Substitutions in a minibinder against guanylate kinase

The target is guanylate kinase from Chlorobaculum tepidum.

Target sequence: MSAEQVLDQGRLIVFSAPSGTGKSTVAKLVMERLGSLEFSVSATTRQMRAGERDGVDYHFLSREEFEKKIAENGFIEHEFFFGNFYGTLLDKTIDAIKAGHNLLFDLDVKGALNLKRIFGDQALLVFLKPPSMEELARRLQARDSESAEALKSRLERAEMELSHAGEFDFVVVNDDLGRTVDAVATRIAEFLPQP

Starting binder sequence: MREEALEAYKEEAVEQVRKMIDILLSTKSEAQKEREMRVAFKKLIATVKKYLPPKEAEELSKYIREIHLHASPRTLRRLADYFKSL

Structure prediction before any mutation:
Amino acid sequence: MSAEQVLDQGRLIVFSAPSGTGKSTVAKLVMERLGSLEFSVSATTRQMRAGERDGVDYHFLSREEFEKKIAENGFIEHEFFFGNFYGTLLDKTIDAIKAGHNLLFDLDVKGALNLKRIFGDQALLVFLKPPSMEELARRLQARDSESAEALKSRLERAEMELSHAGEFDFVVVNDDLGRTVDAVATRIAEFLPQP
Amino acid sequence: MREEALEAYKEEAVEQVRKMIDILLSTKSEAQKEREMRVAFKKLIATVKKYLPPKEAEELSKYIREIHLHASPRTLRRLADYFKSL
């Protein structure tokens, strides 16, 4: 694919952050600010409900179809959740960026890094850090602390996630929401194709 | 009656999960969000214990506590999916 063809395609934006960092609000506000990003449409094996549409709410697959795609490495990420599979389809992601859509993903670190490996310079990985590990620990201790083991597990996961921040394209501390949204929106706007 | 109790359970649980999503997407401070999320998750666990037999309630409550540790709008929408499918 030529450099000019890559510039005409849509782009992929991936947010990752430890729990309690405010990622969801930042992503929402950035999407509202820019107006040109869409959430990726996930695949699922659950039954479509009244009022839902295939390809809009989810890509609805049978369990057999989903498992076949797993075996063919057809997912950027997937998980099993309460009796159903959920995942992000590779082929649908490719189709969307070829059609010029700019997609936003909310993925864990593993999913984000896998997406970057596949799409390279078409993906921008954004990592949000808490103001400090001390502040994050304080927030997590204020939660329903049912055991010392649960708190320890949460902090270990957050430390593991933070250890990968250097593998992301843009790393920002979320202390002041307004400044974070400004910085992230500016960086994404510089990354997106020009109209 | 049994059907009526199931519908009440589903509606209570789904409404509580929707409130959790609203908390996460709000512009409140992260500290305030954590406090409100703790209250919302305790209410959901109370709903589960109100409607389910003790063994099933405890097993589901464990999963709900795990979801709380990694709560996102994505995981919460999937949790709502579960309750809607009952």

All structures and binding effects here are computed predictions, not measurements.

Introduced into the binder, aspartate in place of Glu30, aspartate in place of Lys42 and tyrosine in place of His68 give a predicted affinity that is compromised. Glu30 reaches target Thr21 and hydrogen-bonds to the backbone of target Gly22. The shorter aspartate forms a salt bridge with target Arg139 but misses that loop, a plausible cause of the drop. Asp42 has no stable partner, and Tyr68 still engages target Arg143.

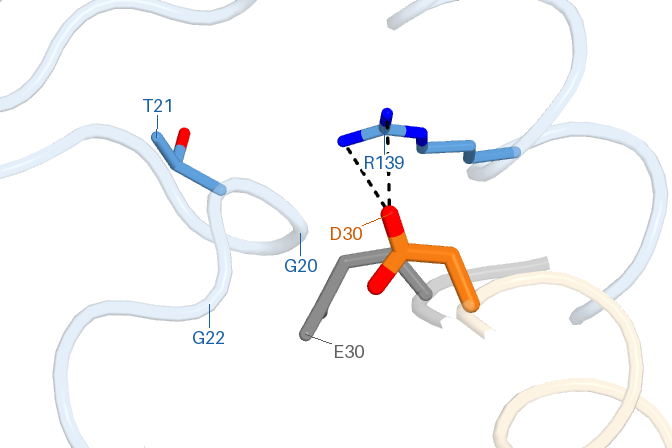
Aspartate in place of Glu30 near target Thr21, Gly22 and Arg139, with the old side chain gray, the new one orange and target residues blue. Only one of the repeated predictions is pictured each time, with dashes for its possible hydrogen bonds; the discussion ignores those that don't recur across predictions.

The expectation is that glutamate in place of Asp81, with aspartate in place of Ser85, leaves binding about unchanged. Glu81 keeps the salt bridges to target Arg46 and Arg49, and Asp85 also pairs with the latter. Any gain may be offset because Glu81 approaches the like-charged target Glu52 and loses a hydrogen bond to target Tyr86.

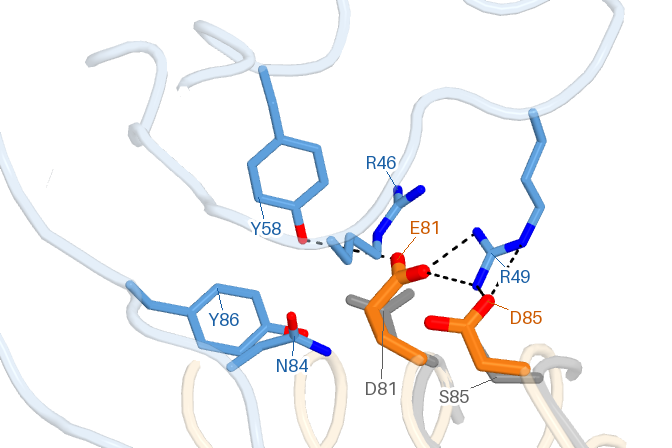
Glutamate in place of Asp81 and aspartate in place of Ser85, near target Arg46 and Arg49.

On this prediction, histidine in place of Pro73, valine in place of Arg78 and aspartate in place of Ser85 would make binding little different. His73 loosens the contact with target Ser24. Val78 gives up the salt bridge to target Glu79 but still rests against target Phe81 and Tyr86. The pairing of Asp85 with target Arg49 may compensate.

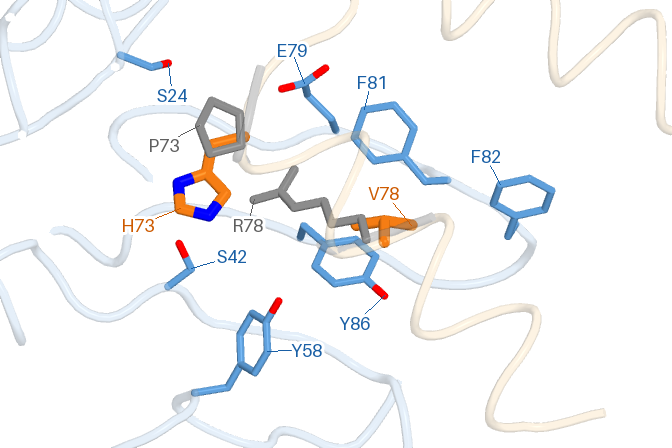
Valine in place of Arg78 and histidine in place of Pro73, near target Ser24, Glu79 and Phe81.

No appreciable effect on affinity is expected from glutamate in place of Lys84. This fourth-helix position lies against target Arg49, and the acid adds a salt bridge there. A backbone hydrogen bond between binder Asp81 and the same arginine disappears, perhaps cancelling the benefit.

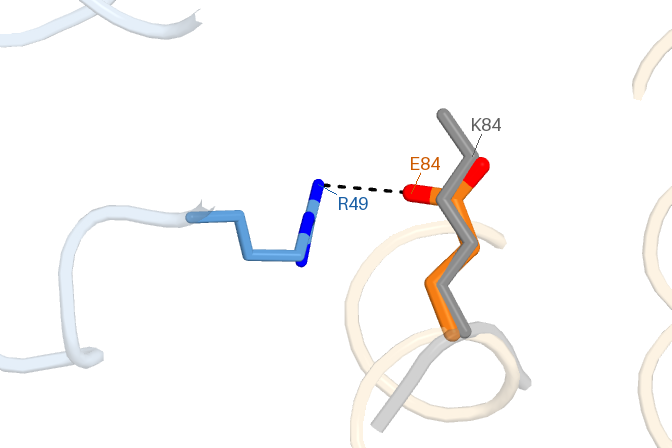
Glutamate in place of Lys84, beside target Arg49.

Modelled binding strength with glutamate in place of Leu69, tyrosine in place of His70 and glutamate in place of Lys84 seems level with the running best. Glu69 stays against target Arg154 and adds contact with target Ala150. Tyr70 hydrogen-bonds to target Ser153 where histidine bonded to target Arg157, and Glu84 again pairs with target Arg49.

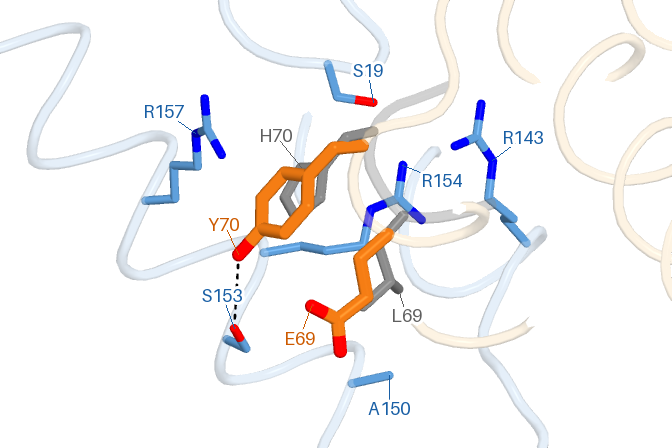
Glutamate in place of Leu69 and tyrosine in place of His70, near target Ser153, Arg154 and Arg157.

Introduced together, tyrosine in place of Leu69 and glutamine in place of Arg78 lower the predicted affinity. The tyrosine reaches target Leu140 and Leu155, while glutamine reduces the salt bridge with target Glu79 to a hydrogen bond. Losing that bridge is tolerated in the Val78 candidate, so a likelier cause is that binder Glu30 comes away from target Thr21 and Gly22.

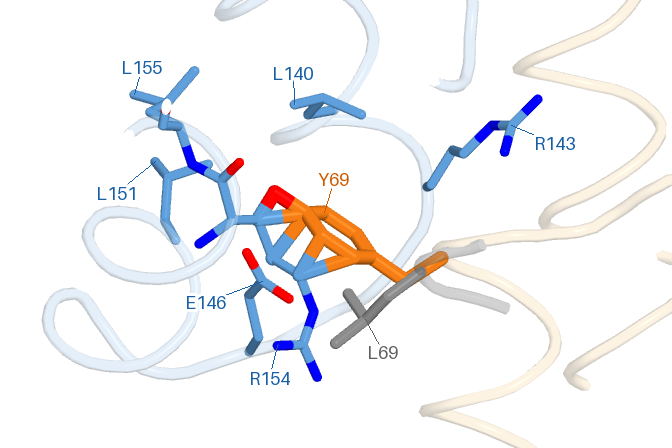
Tyrosine in place of Leu69, near target Leu140, Arg154 and Leu155.

The prediction is that serine in place of Glu30, with tryptophan in place of His70, weakens binding. Serine hydrogen-bonds to target Arg139 but appears too short for target Thr21 and Gly22. Tryptophan lies along target Arg154 and Arg157 without histidine's hydrogen bond. Either substitution could contribute.

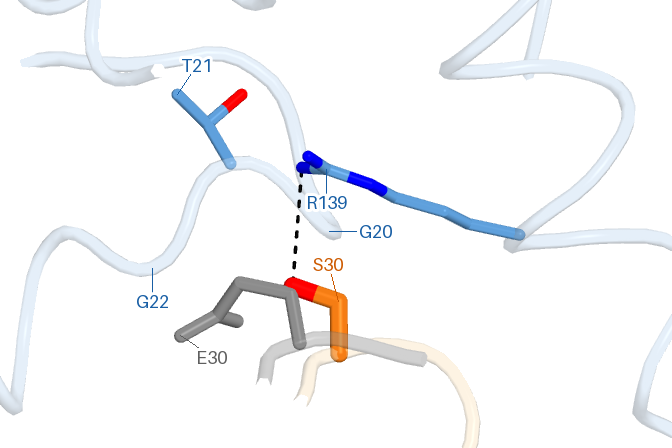
Serine in place of Glu30, near target Thr21, Gly22 and Arg139.

As modelled, threonine in place of Ser26 and asparagine in place of Arg74 would make binding much weaker. Thr26 preserves the backbone hydrogen bond to target Thr25. Asn74, short and neutral, loses the salt bridge to target Glu77 and only grazes target Asp106, making it the stronger suspect.

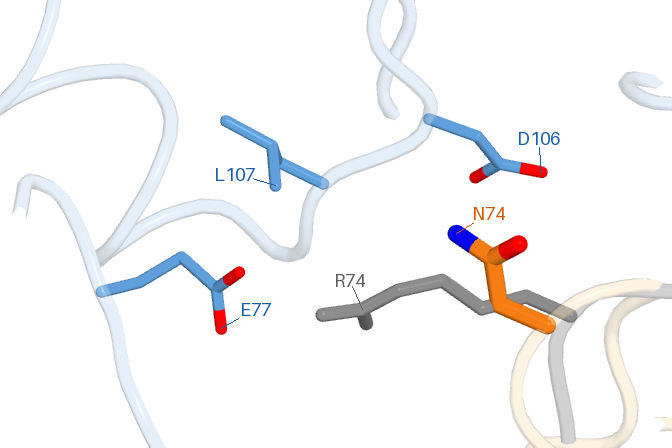
Asparagine in place of Arg74, near target Glu77 and Asp106.

The computed effect on affinity of valine in place of Glu30 and lysine in place of Arg74 is strongly detrimental. Valine retains contact only with target Arg139. Lysine keeps the positive charge, yet leaves target Glu77 for the backbone of target Asp106, suggesting that arginine's reach and forked tip matter too.

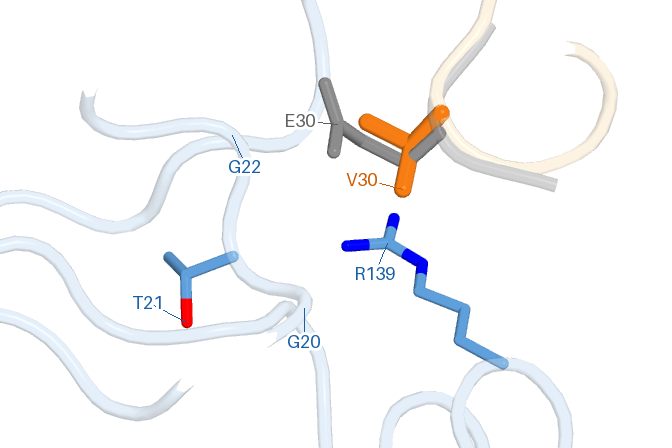
Valine in place of Glu30, near target Thr21, Gly22 and Arg139.

Predicted binding strength with aspartate in place of Leu25 and asparagine in place of Ala71 seems far lower than for the running best. Leu25, in the first helix, nestles against target Ser24 and Lys28, whereas aspartate offers only a backbone hydrogen bond to that lysine. Position 71 stays marginal to target Ser19, so lost nonpolar packing is the likelier explanation.

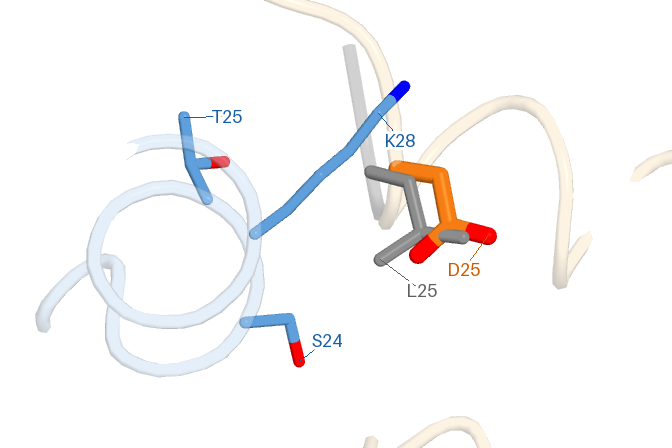
Aspartate in place of Leu25, near target Ser24 and Lys28.

Introduced into the binder, threonine in place of Pro73, methionine in place of Tyr82 and aspartate in place of Lys84 give a computed affinity that is roughly conserved. Thr73 only brushes target Ser24, methionine takes over the contact with target Phe82, and Asp84 pairs with target Arg49. The starting design remains the running best.

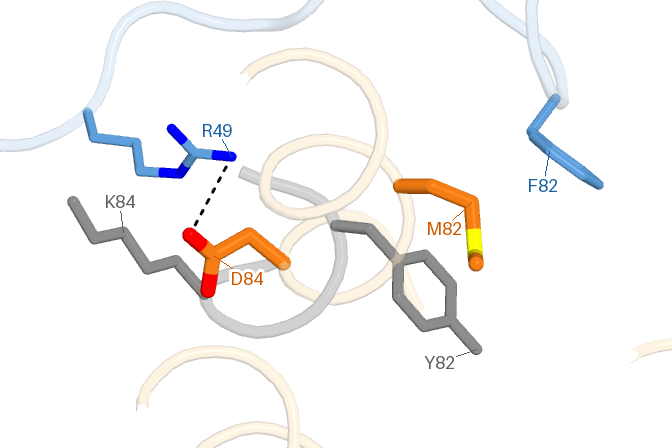
Aspartate in place of Lys84 and methionine in place of Tyr82, near target Arg49 and Phe82.

The expectation is that arginine in place of Tyr63 strengthens binding. Both side chains meet target Phe82 from the third helix, though arginine can offer its ring a positive charge. Elsewhere, binder Thr75 and Leu79 settle against target Phe81, and binder Lys42 pairs with target Asp144, so the benefit may be partly indirect. Arg63 is carried forward in the new running best.

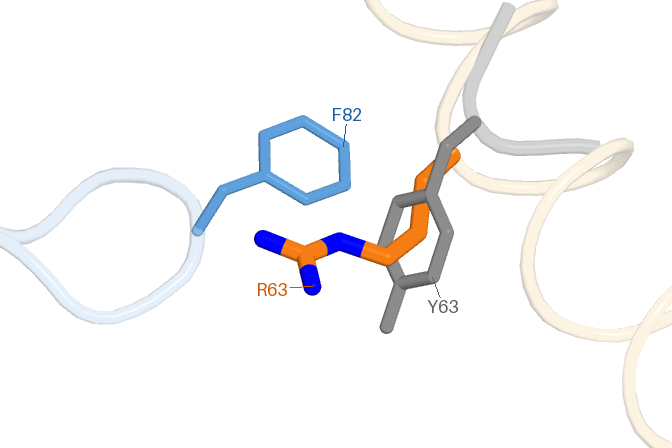
Arginine in place of Tyr63, beside target Phe82.

On this prediction, glutamate in place of Leu24 and alanine in place of Glu30 would make binding weaker. Glu24 keeps the backbone hydrogen bond to target Thr25 and gains a salt bridge with target Arg143. That apparently cannot make up for Ala30 losing target Thr21 and Gly22 and scarcely reaching target Arg139.

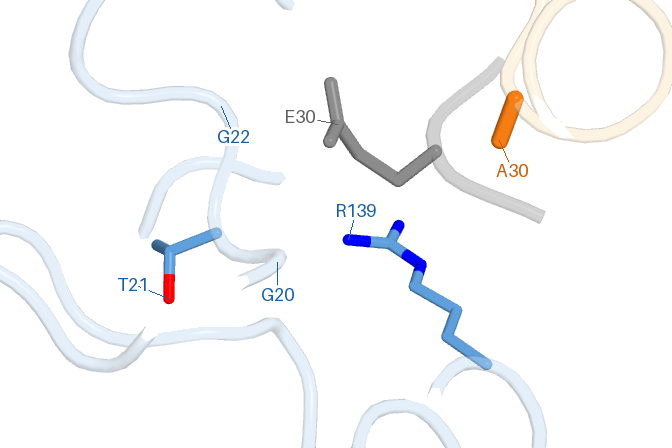
Alanine in place of Glu30, near target Thr21, Gly22 and Arg139.

The predicted effect on affinity of proline in place of Glu30 is detrimental. Contact with target Arg139 survives, while target Thr21 and Gly22 are released. Made alone, this substitution points most directly to the value of glutamate here, although proline might also disturb the second helix.

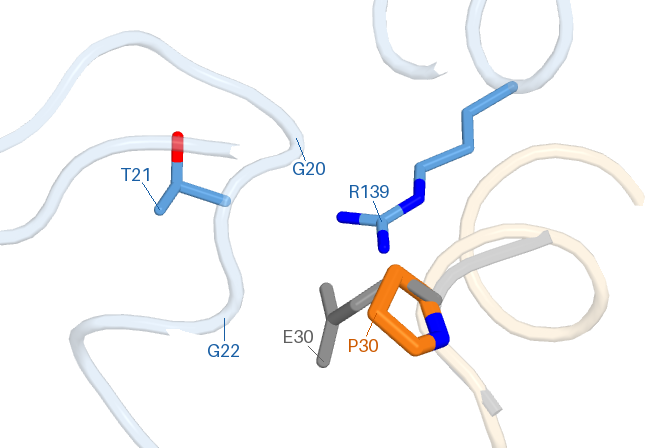
Proline in place of Glu30, near target Thr21, Gly22 and Arg139.

Modelled binding strength with aspartate in place of Lys42, glutamate in place of Asp81 and glutamate in place of Lys84 seems slightly higher than for the running best. Position 42 loses its salt bridge to target Asp144. Glu81 holds target Arg46 and leans on target Tyr58, leaving target Arg49 to Glu84. Giving each arginine its own acid may help, but no single substitution can be credited. All three are carried forward.

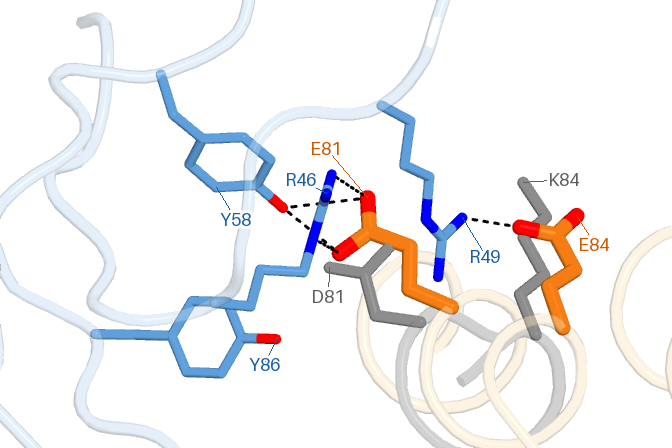
Glutamate in place of both Asp81 and Lys84, near target Arg46, Arg49 and Tyr58.

Introduced into the loop between the binder's third and fourth helices, phenylalanine in place of His70 and proline in place of Ala71 improve the predicted affinity. Phenylalanine lies against target Arg154 and Arg157, as histidine does in the running best, and proline only skims target Ser19 and Arg143. These contacts do not explain the gain, though proline may stiffen the loop. Both substitutions are kept.

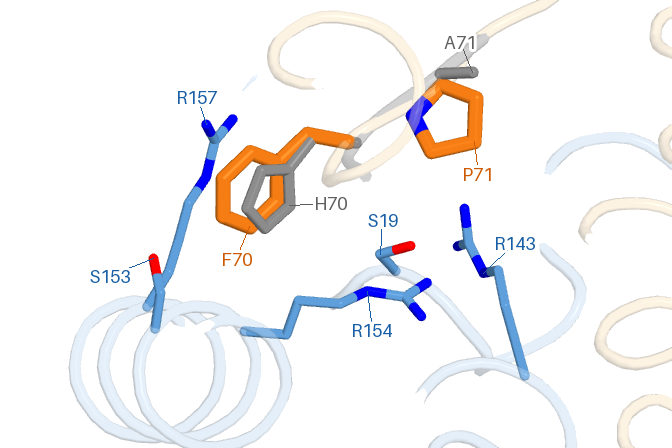
Phenylalanine in place of His70 and proline in place of Ala71, near target Ser19, Arg154 and Arg157.

The best candidate overall carries Asp42, Arg63, Phe70, Pro71, Glu81 and Glu84, and is predicted to bind far better than the starting design.

Final binder sequence: MREEALEAYKEEAVEQVRKMIDILLSTKSEAQKEREMRVAFDKLIATVKKYLPPKEAEELSKRIREIHLFPSPRTLRRLAEYFESL

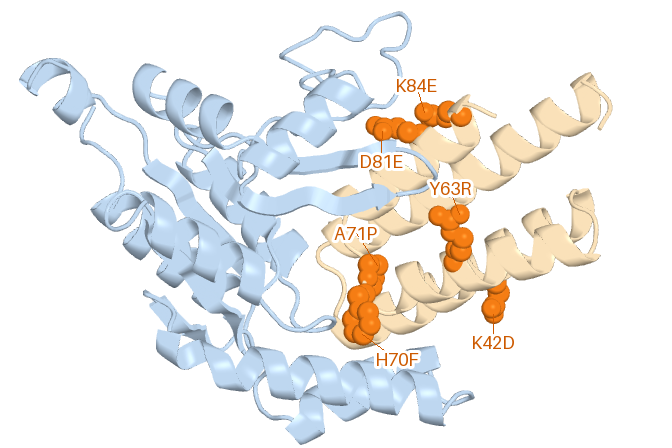
The whole final complex, with the target pale blue, the binder pale orange and side chains that differ from the start as orange spheres.

The predictions favor a binder with glutamate at position 30 to reach target Thr21 and Gly22, arginine at 74 to pair with target Glu77, and leucine at 25 against target Ser24 and Lys28, although the last two rest on paired substitutions. Around target Phe81 and Phe82, they favor arginine at binder position 63, alongside nonpolar contacts from binder Ile67 and Leu79. Binder Phe70 and Pro71 together suit the region by target Arg154 and Arg157. Glutamates at 81 and 84 complement target Arg46 and Arg49, for a small predicted gain at most, while binder positions 73, 82 and 85 appear tolerant.

The changes to avoid, on these predictions, are a shorter side chain at position 30, even an acidic one, aspartate at 25, asparagine or lysine at 74, and tyrosine at 69 combined with glutamine at 78. An added salt bridge elsewhere is not enough reason to expect tighter binding.